Reading an antibody interface with a peptidoglycan-binding domain

The target, a bacterial peptidoglycan-binding domain-containing protein: AQAPHPKAEPVSLNGAAKPASRDLIAKIQQGLINIAYADVKVDGVAGQQTRNAIRAFEKHYRLPETGEPSEAVLKKLKSIGAL

The starting antibody Fv: VH: DVQLQESGPSLVKPSQTLSLTCSVTGDSISDNTVSWIRKFPGNRLEYMGYVNFRGSTGYNPSLKSRISITRDTSKNQYYLDLNSVTTEDTATYYCANLQTGYWGQGTLVTVSA VL: DIVLTQSPATLSVTPGNSVSLSCRASQSILYALHWYQQKSHESPRLLIKAASTLMSGIPSRFSGSGSGTDFTLSINSVETEDFGMYFCQQTITLLRTFGGGTKLEIK

Computed backbone of the complex, before any changes:
Amino acid sequence: AQAPHPKAEPVSLNGAAKPASRDLIAKIQQGLINIAYADVKVDGVAGQQTRNAIRAFEKHYRLPETGEPSEAVLKKLKSIGAL
Amino acid sequence: DVQLQESGPSLVKPSQTLSLTCSVTGDSISDNTVSWIRKFPGNRLEYMGYVNFRGSTGYNPSLKSRISITRDTSKNQYYLDLNSVTTEDTATYYCANLQTGYWGQGTLVTVSA
Amino acid sequence: DIVLTQSPATLSVTPGNSVSLSCRASQSILYALHWYQQKSHESPRLLIKAASTLMSGIPSRFSGSGSGTDFTLSINSVETEDFGMYFCQQTITLLRTFGGGTKLEIK
Repeated sequence: AQAPHPKAEPVSLNGAAKPASRDLIAKIQQGLINIAYADVKVDGVAGQQTRNAIRAFEKHYRLPETGEPSEAVLKKLKSIGAL
Repeated sequence: DVQLQESGPSLVKPSQTLSLTCSVTGDSISDNTVSWIRKFPGNRLEYMGYVNFRGSTGYNPSLKSRISITRDTSKNQYYLDLNSVTTEDTATYYCANLQTGYWGQGTLVTVSA
Repeated sequence: DIVLTQSPATLSVTPGNSVSLSCRASQSILYALHWYQQKSHESPRLLIKAASTLMSGIPSRFSGSGSGTDFTLSINSVETEDFGMYFCQQTITLLRTFGGGTKLEIK
């Protein structure tokens, strides 16, 4: 049987300037969990909990404090061994 | 070369507190997360908890109020305390950085009257 | 808790043959599955992270595949140093869990 109504949310359209894919967001979420930094869900959705965790991460590592999932955050997670 | 090494008593009596130290060389612990894992007789592994690079902790609910994980960045050490032990706490105890895959050598702790 | 079920519990193999070890998760863990080897009297050694990423220094005869709930560790042409315990571990949640292990032994 099929799940009755998974999310049908379009990717990114108000974020058409939106660079962050679901895949990028999920990788960042997984990295944060791998280093036990934040208890976020790995769902590819940058909700407030995820953005708060990203901002705290950016502050700790002296990155621009945007709170947005970005390639810079992903690169930093990889460089510290979280991914 | 990064090394983690567990130390502490090999024999603890029931109802006492098991206290272990994880000493780290070759890297500063201030930017790392350490986990404690134990292996029971019979080769079952149990994740006990962590202390992360900001000093925040999380514990396995099965260990609840018995466990405390702390660190001292000036000594480059992590600590595990497990209160009110029973013979079921007999295991080999490891500290590990799971993101890098570095584990200590493990220390066997036997809980026996 | 997320339960990881490894099978078989024991796998006997003649050196030179290939084997596959299974790890099944009780719910989707996406790619957050890691494989460890533990030989007698040694600490666990991380072989594969994130389902398929081979760690530096691990022989290329080891590989991992799978996602979601079904994962496989493959060893092509088993060598005598490969005998020992193999564990899977998930990190989709802060409460990490391990599988029960597969013992790889000489046939």

The site runs from helical Gln30, Ile33, Asn34 and Ile35 through loop residue Ala36 to a strand, Tyr37 to Asp39. Val42, a helix bearing His60 and Tyr61, and the tail from Ile80 to Leu83 also contribute. Target residues have no prefix, while H: and L: mark the antibody's heavy and light chains, each numbered sequentially. All structures and outcomes here are computed, and none is measured. Each candidate is made from and compared with the working design, the best one so far.

Would H:N52V loosen the antibody's grip? Prediction: Yes, greatly. In CDR-H2, H:Asn52 rests against Ala36 and hydrogen-bonds to its backbone. Valine's side chain cannot make that bond, a plausible cause, although the candidate yields no reliable bound structure to inspect.

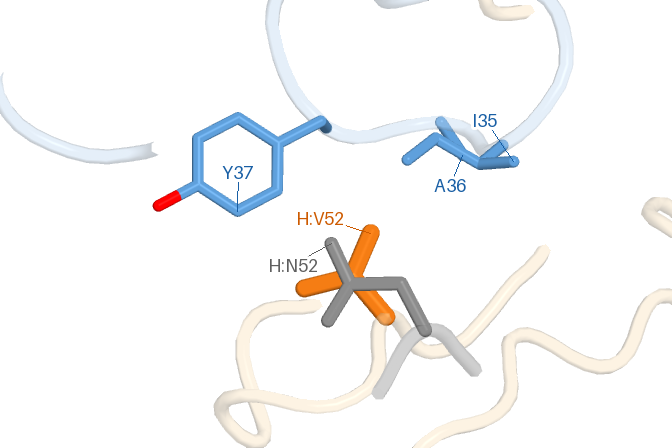
H:N52V beside Ile35, Ala36 and Tyr37, with the old side chain gray, the new one orange and target residues blue. Each close-up shows one of several predicted models, with close polar atoms joined by dashes; only those that persist from model to model count as bonds in the text.

Is H:F53R an improvement? Prediction: No, it is a large step backward. The neighboring H:Phe53 lies against Ile35, Tyr37, His60 and Tyr61. A long, charged arginine probably suits this largely aromatic patch poorly, but its contacts are unknown because the model cannot place the candidate with confidence.

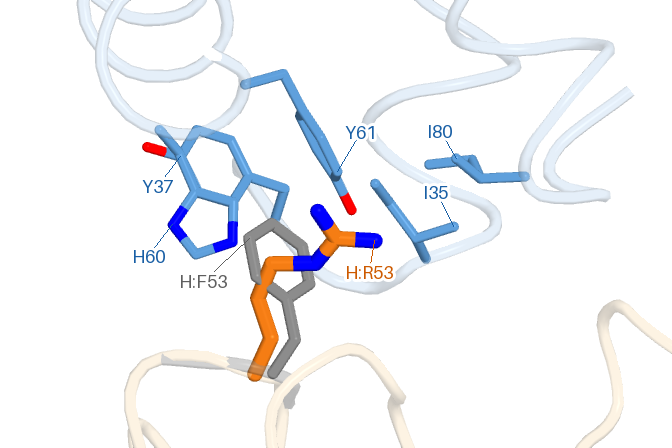
H:F53R laid onto the earlier design's pose, near Ile35, Tyr37, His60 and Tyr61.

How does a candidate with H:R54E, L:Y31N and L:A32S rank? Prediction: Far below the working design. H:Glu54 keeps arginine's contact with Tyr37 and adds a hydrogen bond to it. In CDR-L1, L:Ser32 hydrogen-bonds to Gln30, which alanine only grazed, while position 31 has no lasting contact either way. These apparent gains do not explain the decline, and no single replacement can be blamed.

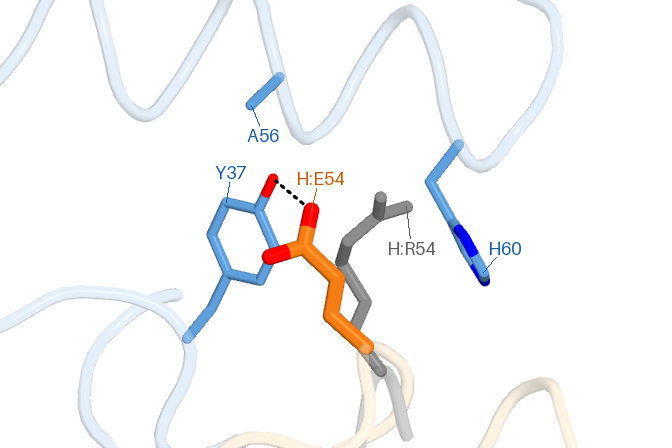
H:R54E with Tyr37, Ala56 and His60.

Does L:I92S strengthen or weaken the grip? Prediction: It weakens it. L:Ile92 in CDR-L3 makes a hydrophobic contact with Val42, whereas the small, polar serine merely brushes Gln30 and Ile33. L:Ala32 settles against Gln30, but that apparently does not make up for the lost nonpolar contact.

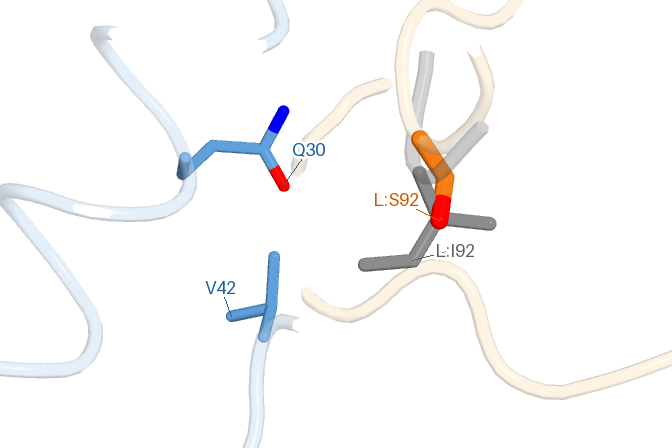
L:I92S with Gln30 and Val42.

How does binding shift, if at all, with L:T91G? Prediction: It hardly shifts, and the working design stays. L:Thr91 hydrogen-bonds to Gln30 through its backbone and also bonds to Asn34. Glycine keeps only the first bond, and framework residue L:Lys49 loses its bond to the Leu83 backbone. Both lost bonds therefore seem dispensable here.

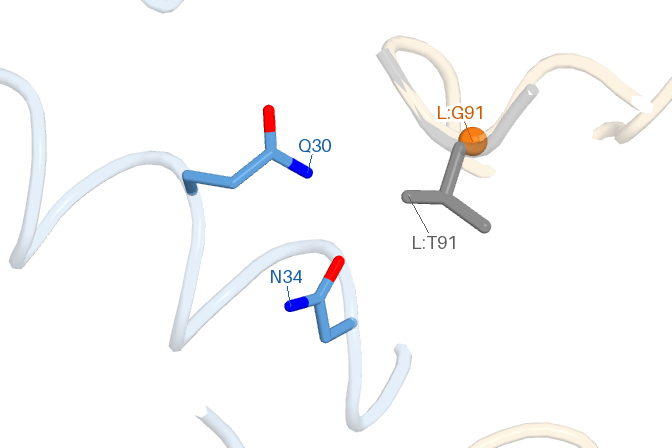
L:T91G with Gln30 and Asn34.

Do H:R54W, H:Q99N and L:L94F together help or hurt? Prediction: They hurt badly. Beforehand, H:Arg54 touches Tyr37, L:Leu94 meets Ile33, Ala36 and Asp39, and H:Gln99 in CDR-H3 contacts Ile35 and Gly81 while bonding to the Ile80 backbone. Two bulky rings could crowd the interface, and asparagine has less reach than glutamine. With no dependable model of the complex, these remain guesses.

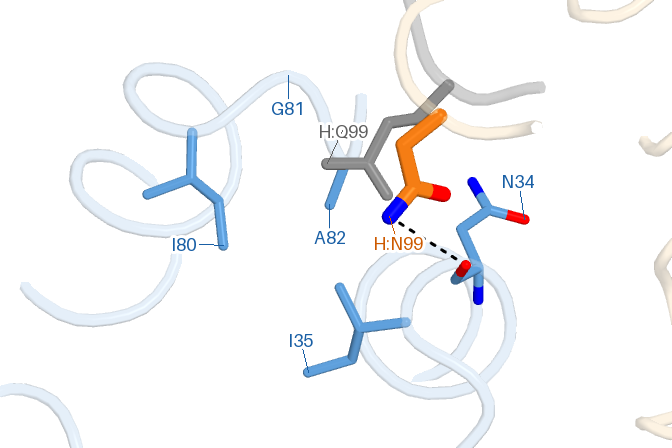
H:Q99N with Asn34, Ile35, Ile80, Gly81 and Ala82.

Would L:T91S cost the antibody some grip? Prediction: No, its grip tightens. Serine retains both the backbone bond to Gln30 and the bond to Asn34, shedding only threonine's methyl group. The unchanged contacts do not explain the gain. L:Ser91 enters the working design.

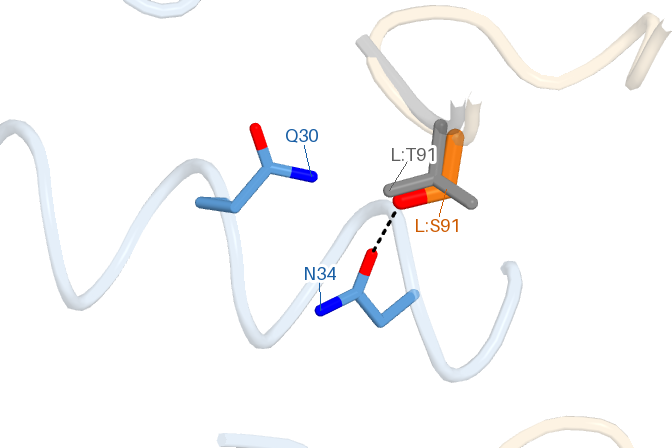
L:T91S with Gln30 and Asn34.

Does H:F53P improve on the working design? Prediction: No, it is a step backward. Phenylalanine now sits against Ile35, Tyr37 and His60, while the smaller proline only skims Ile35, His60 and Tyr61. H:Gln99 gains a bond to the Ala82 backbone and L:Leu94 reaches Ala38. However, H:Gln99 leaves Ile35, and the bonds from H:Asp31 to His60 and from L:Lys49 to Leu83 disappear. In this setting, proline seems to leave the patch underfilled.

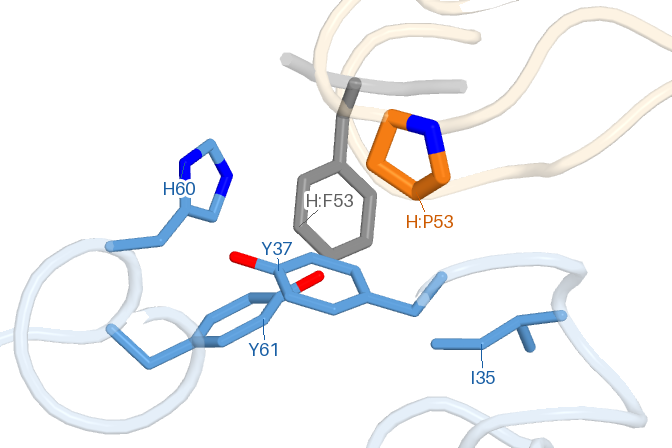
H:F53P with Ile35, Tyr37, His60 and Tyr61.

Where does H:R54L rank? Prediction: Below the working design. Leucine preserves arginine's contact with Tyr37 and adds one with His60, so the contacts offer no clear reason. Losing the positive charge may matter in this setting.

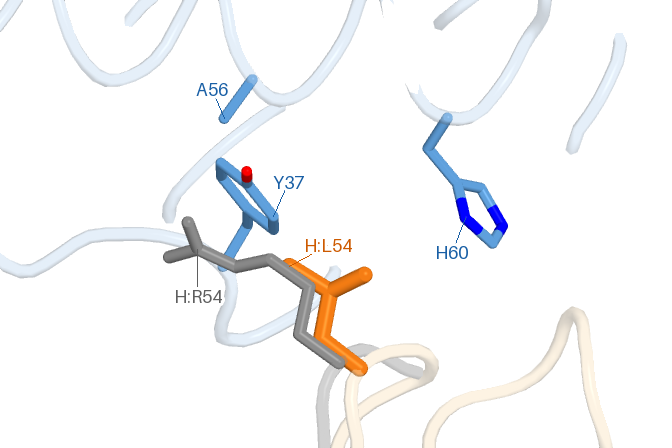
H:R54L with Tyr37, Ala56 and His60.

Does combining H:F53P, H:R54L and L:S91V strengthen or weaken the grip? Prediction: It strengthens it, and all three are carried forward. H:Pro53 and H:Leu54 both lie against Tyr37 and His60, though position 53 gives up Ile35. L:Val91 keeps the backbone bond to Gln30 but lacks serine's bond to Asn34. H:Asp31 gains a backbone bond to Tyr61, L:Leu94 reaches Ala38, and H:Asn52 rests less closely on Ala36 while still bonding to it.

Each heavy-chain replacement does worse alone, so their effects appear to depend on context. Proline may shape the loop to suit leucine, but valine is never tested alone and the credit cannot be divided.

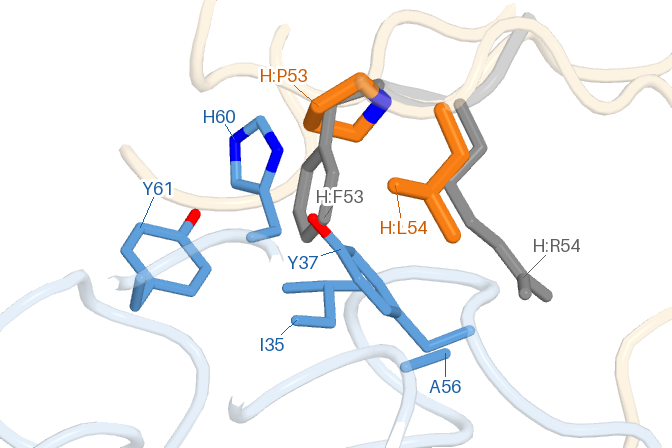
H:F53P and H:R54L with Ile35, Tyr37, Ala56, His60 and Tyr61.

Which way does binding move with H:D31R, H:N52S and L:L30I? Prediction: Sharply downward. In the working design, H:Asp31 in CDR-H1 bonds to His60 and Tyr61, H:Asn52 bonds to the Ala36 backbone, and L:Leu30 touches Val42. The candidate reverses the first residue's charge, shortens the second and reshapes the third, and no trustworthy binding arrangement emerges. This is consistent with a need for H:Asn52, without isolating it.

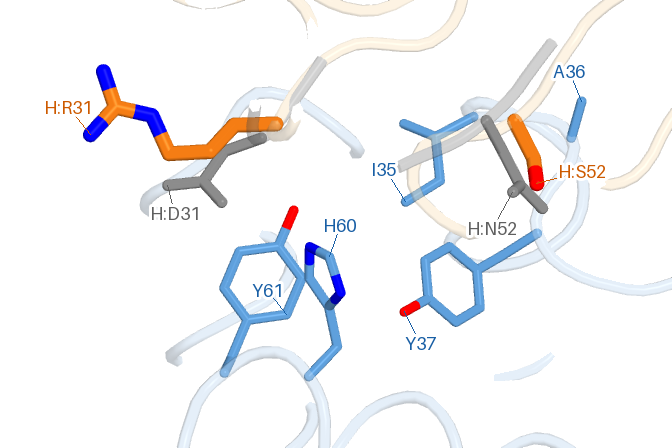
H:D31R and H:N52S with Ala36, Tyr37, His60 and Tyr61.

Do H:S30P, H:L54F and L:R96S help or hurt? Prediction: They hurt considerably. L:Arg96 in CDR-L3 hydrogen-bonds to the backbones of Ile33 and Asn34, while serine makes no stable contact. H:Phe54 meets Tyr37 and His60 as leucine did, and H:Pro30 loses serine's faint touch on His60. H:Asn52 regains close contact with Ala36, but H:Pro53 leaves His60 and H:Asp31 loses its bond to Tyr61. Removing arginine is a likely contributor, since it suits exposed backbone carbonyls, though its effect is not separated from the others.

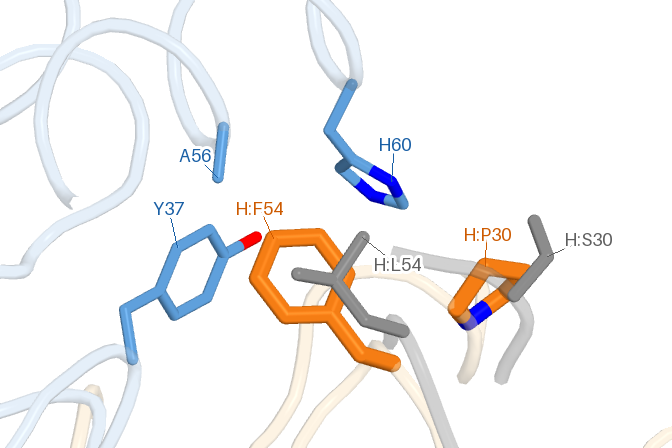
H:L54F and H:S30P with Tyr37, Ala56 and His60.

Would H:Y50V, H:Q99N and L:L94N loosen the grip? Prediction: Yes, by a wide margin. H:Val50 touches Ala36 as tyrosine did. H:Asn99 trades glutamine's contacts with Ile35 and Ile80 for Asn34 and Ala82, bonding to the Asn34 backbone. L:Asn94 keeps Ala36 and Asp39 but loses leucine's contacts with Ile33 and Ala38, and L:Arg96 loses its bond to Ile33. Reduced hydrophobic coverage may outweigh the new contacts that H:Ser30 makes with His60 and H:Asn52 makes with Ala36 and Tyr37.

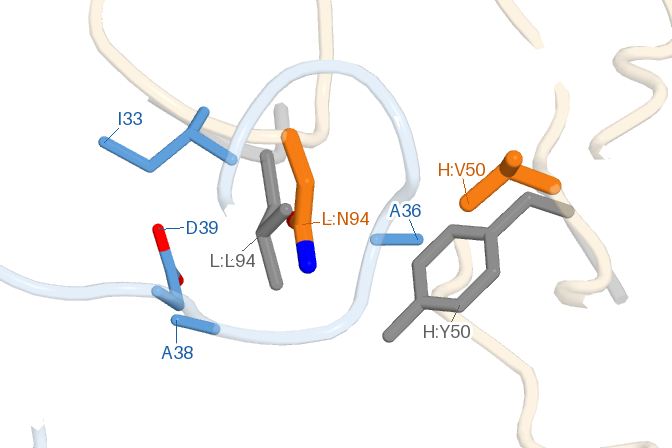
L:L94N and H:Y50V with Ile33, Ala36, Ala38 and Asp39.

Is a candidate with H:S30T, L:V91W and L:R96K an improvement? Prediction: No, it falls far behind. H:Ser30 has little contact to lose, only a graze of His60. Tryptophan may be too large where L:Val91 bonds to Gln30, and lysine keeps the charge of L:Arg96 without the forked group that suits bonding to both Ile33 and Asn34. The modelled complex is too uncertain to check either idea.

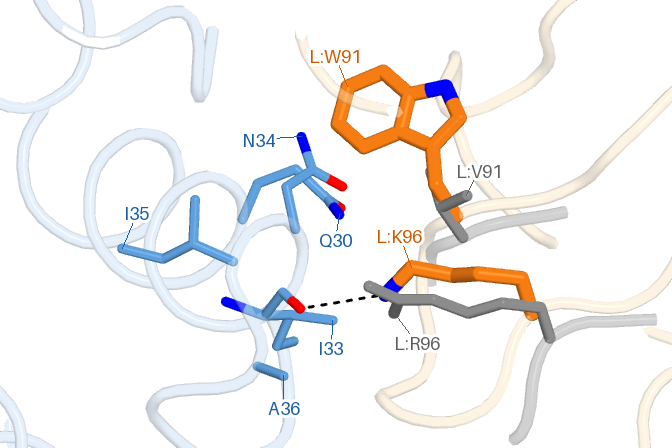
L:V91W and L:R96K with Gln30, Ile33, Asn34, Ile35 and Ala36.

How does H:N32D rank? Prediction: Above the working design, so it is kept. H:Asn32 in CDR-H1 has no persistent target contact, and aspartate only just reaches Tyr61. Next door, H:Asp31 exchanges its earlier bonds to His60 and Tyr61 for a backbone bond and close contact with His60, while H:Leu54 moves from His60 to Ala56. The benefit may be indirect, through a repositioning of the loops.

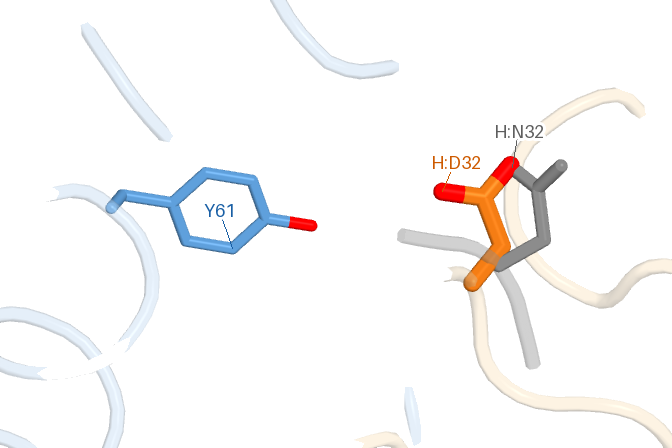
H:N32D with Tyr61.

This candidate is the best overall and is predicted to bind far better than the start. It carries H:N32D, H:F53P, H:R54L and L:T91V: VH: DVQLQESGPSLVKPSQTLSLTCSVTGDSISDDTVSWIRKFPGNRLEYMGYVNPLGSTGYNPSLKSRISITRDTSKNQYYLDLNSVTTEDTATYYCANLQTGYWGQGTLVTVSA VL: DIVLTQSPATLSVTPGNSVSLSCRASQSILYALHWYQQKSHESPRLLIKAASTLMSGIPSRFSGSGSGTDFTLSINSVETEDFGMYFCQQVITLLRTFGGGTKLEIK

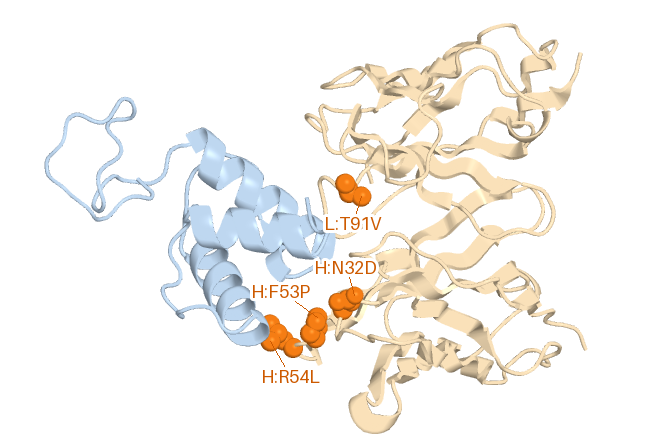
The whole final complex, with the target pale blue, the antibody pale orange and side chains that differ from the start shown as orange spheres.

The predictions favor a binder that meets the target's backbone from Ile33 to Ala36 with hydrogen-bonding side chains. L:Arg96 serves Ile33 and Asn34, H:Thr33 serves Ile35, and H:Asn52 serves Ala36, although only the last is tested alone. Around them, the favored design places hydrophobic residues: L:Ile92 and L:Leu30 at Val42, L:Leu94 across Ile33, Ala36, Ala38 and Asp39, and H:Tyr50 at Ala36. H:Gln99 covers Ile35 and, in the final model, bonds to Tyr61.

Near Tyr37 and His60, the predictions favor H:Pro53 and H:Leu54 in combination with L:Val91, with aspartates at heavy positions 31 and 32. Light position 91 accepts several small residues, all keeping the backbone bond to Gln30. The replacements to avoid are valine at heavy position 52, arginine at heavy position 53, serine at light position 92, and either H:F53P or H:R54L in isolation. With less certainty, the predictions also argue against replacing L:Arg96, L:Leu94 or H:Gln99, or adding bulk at light position 91.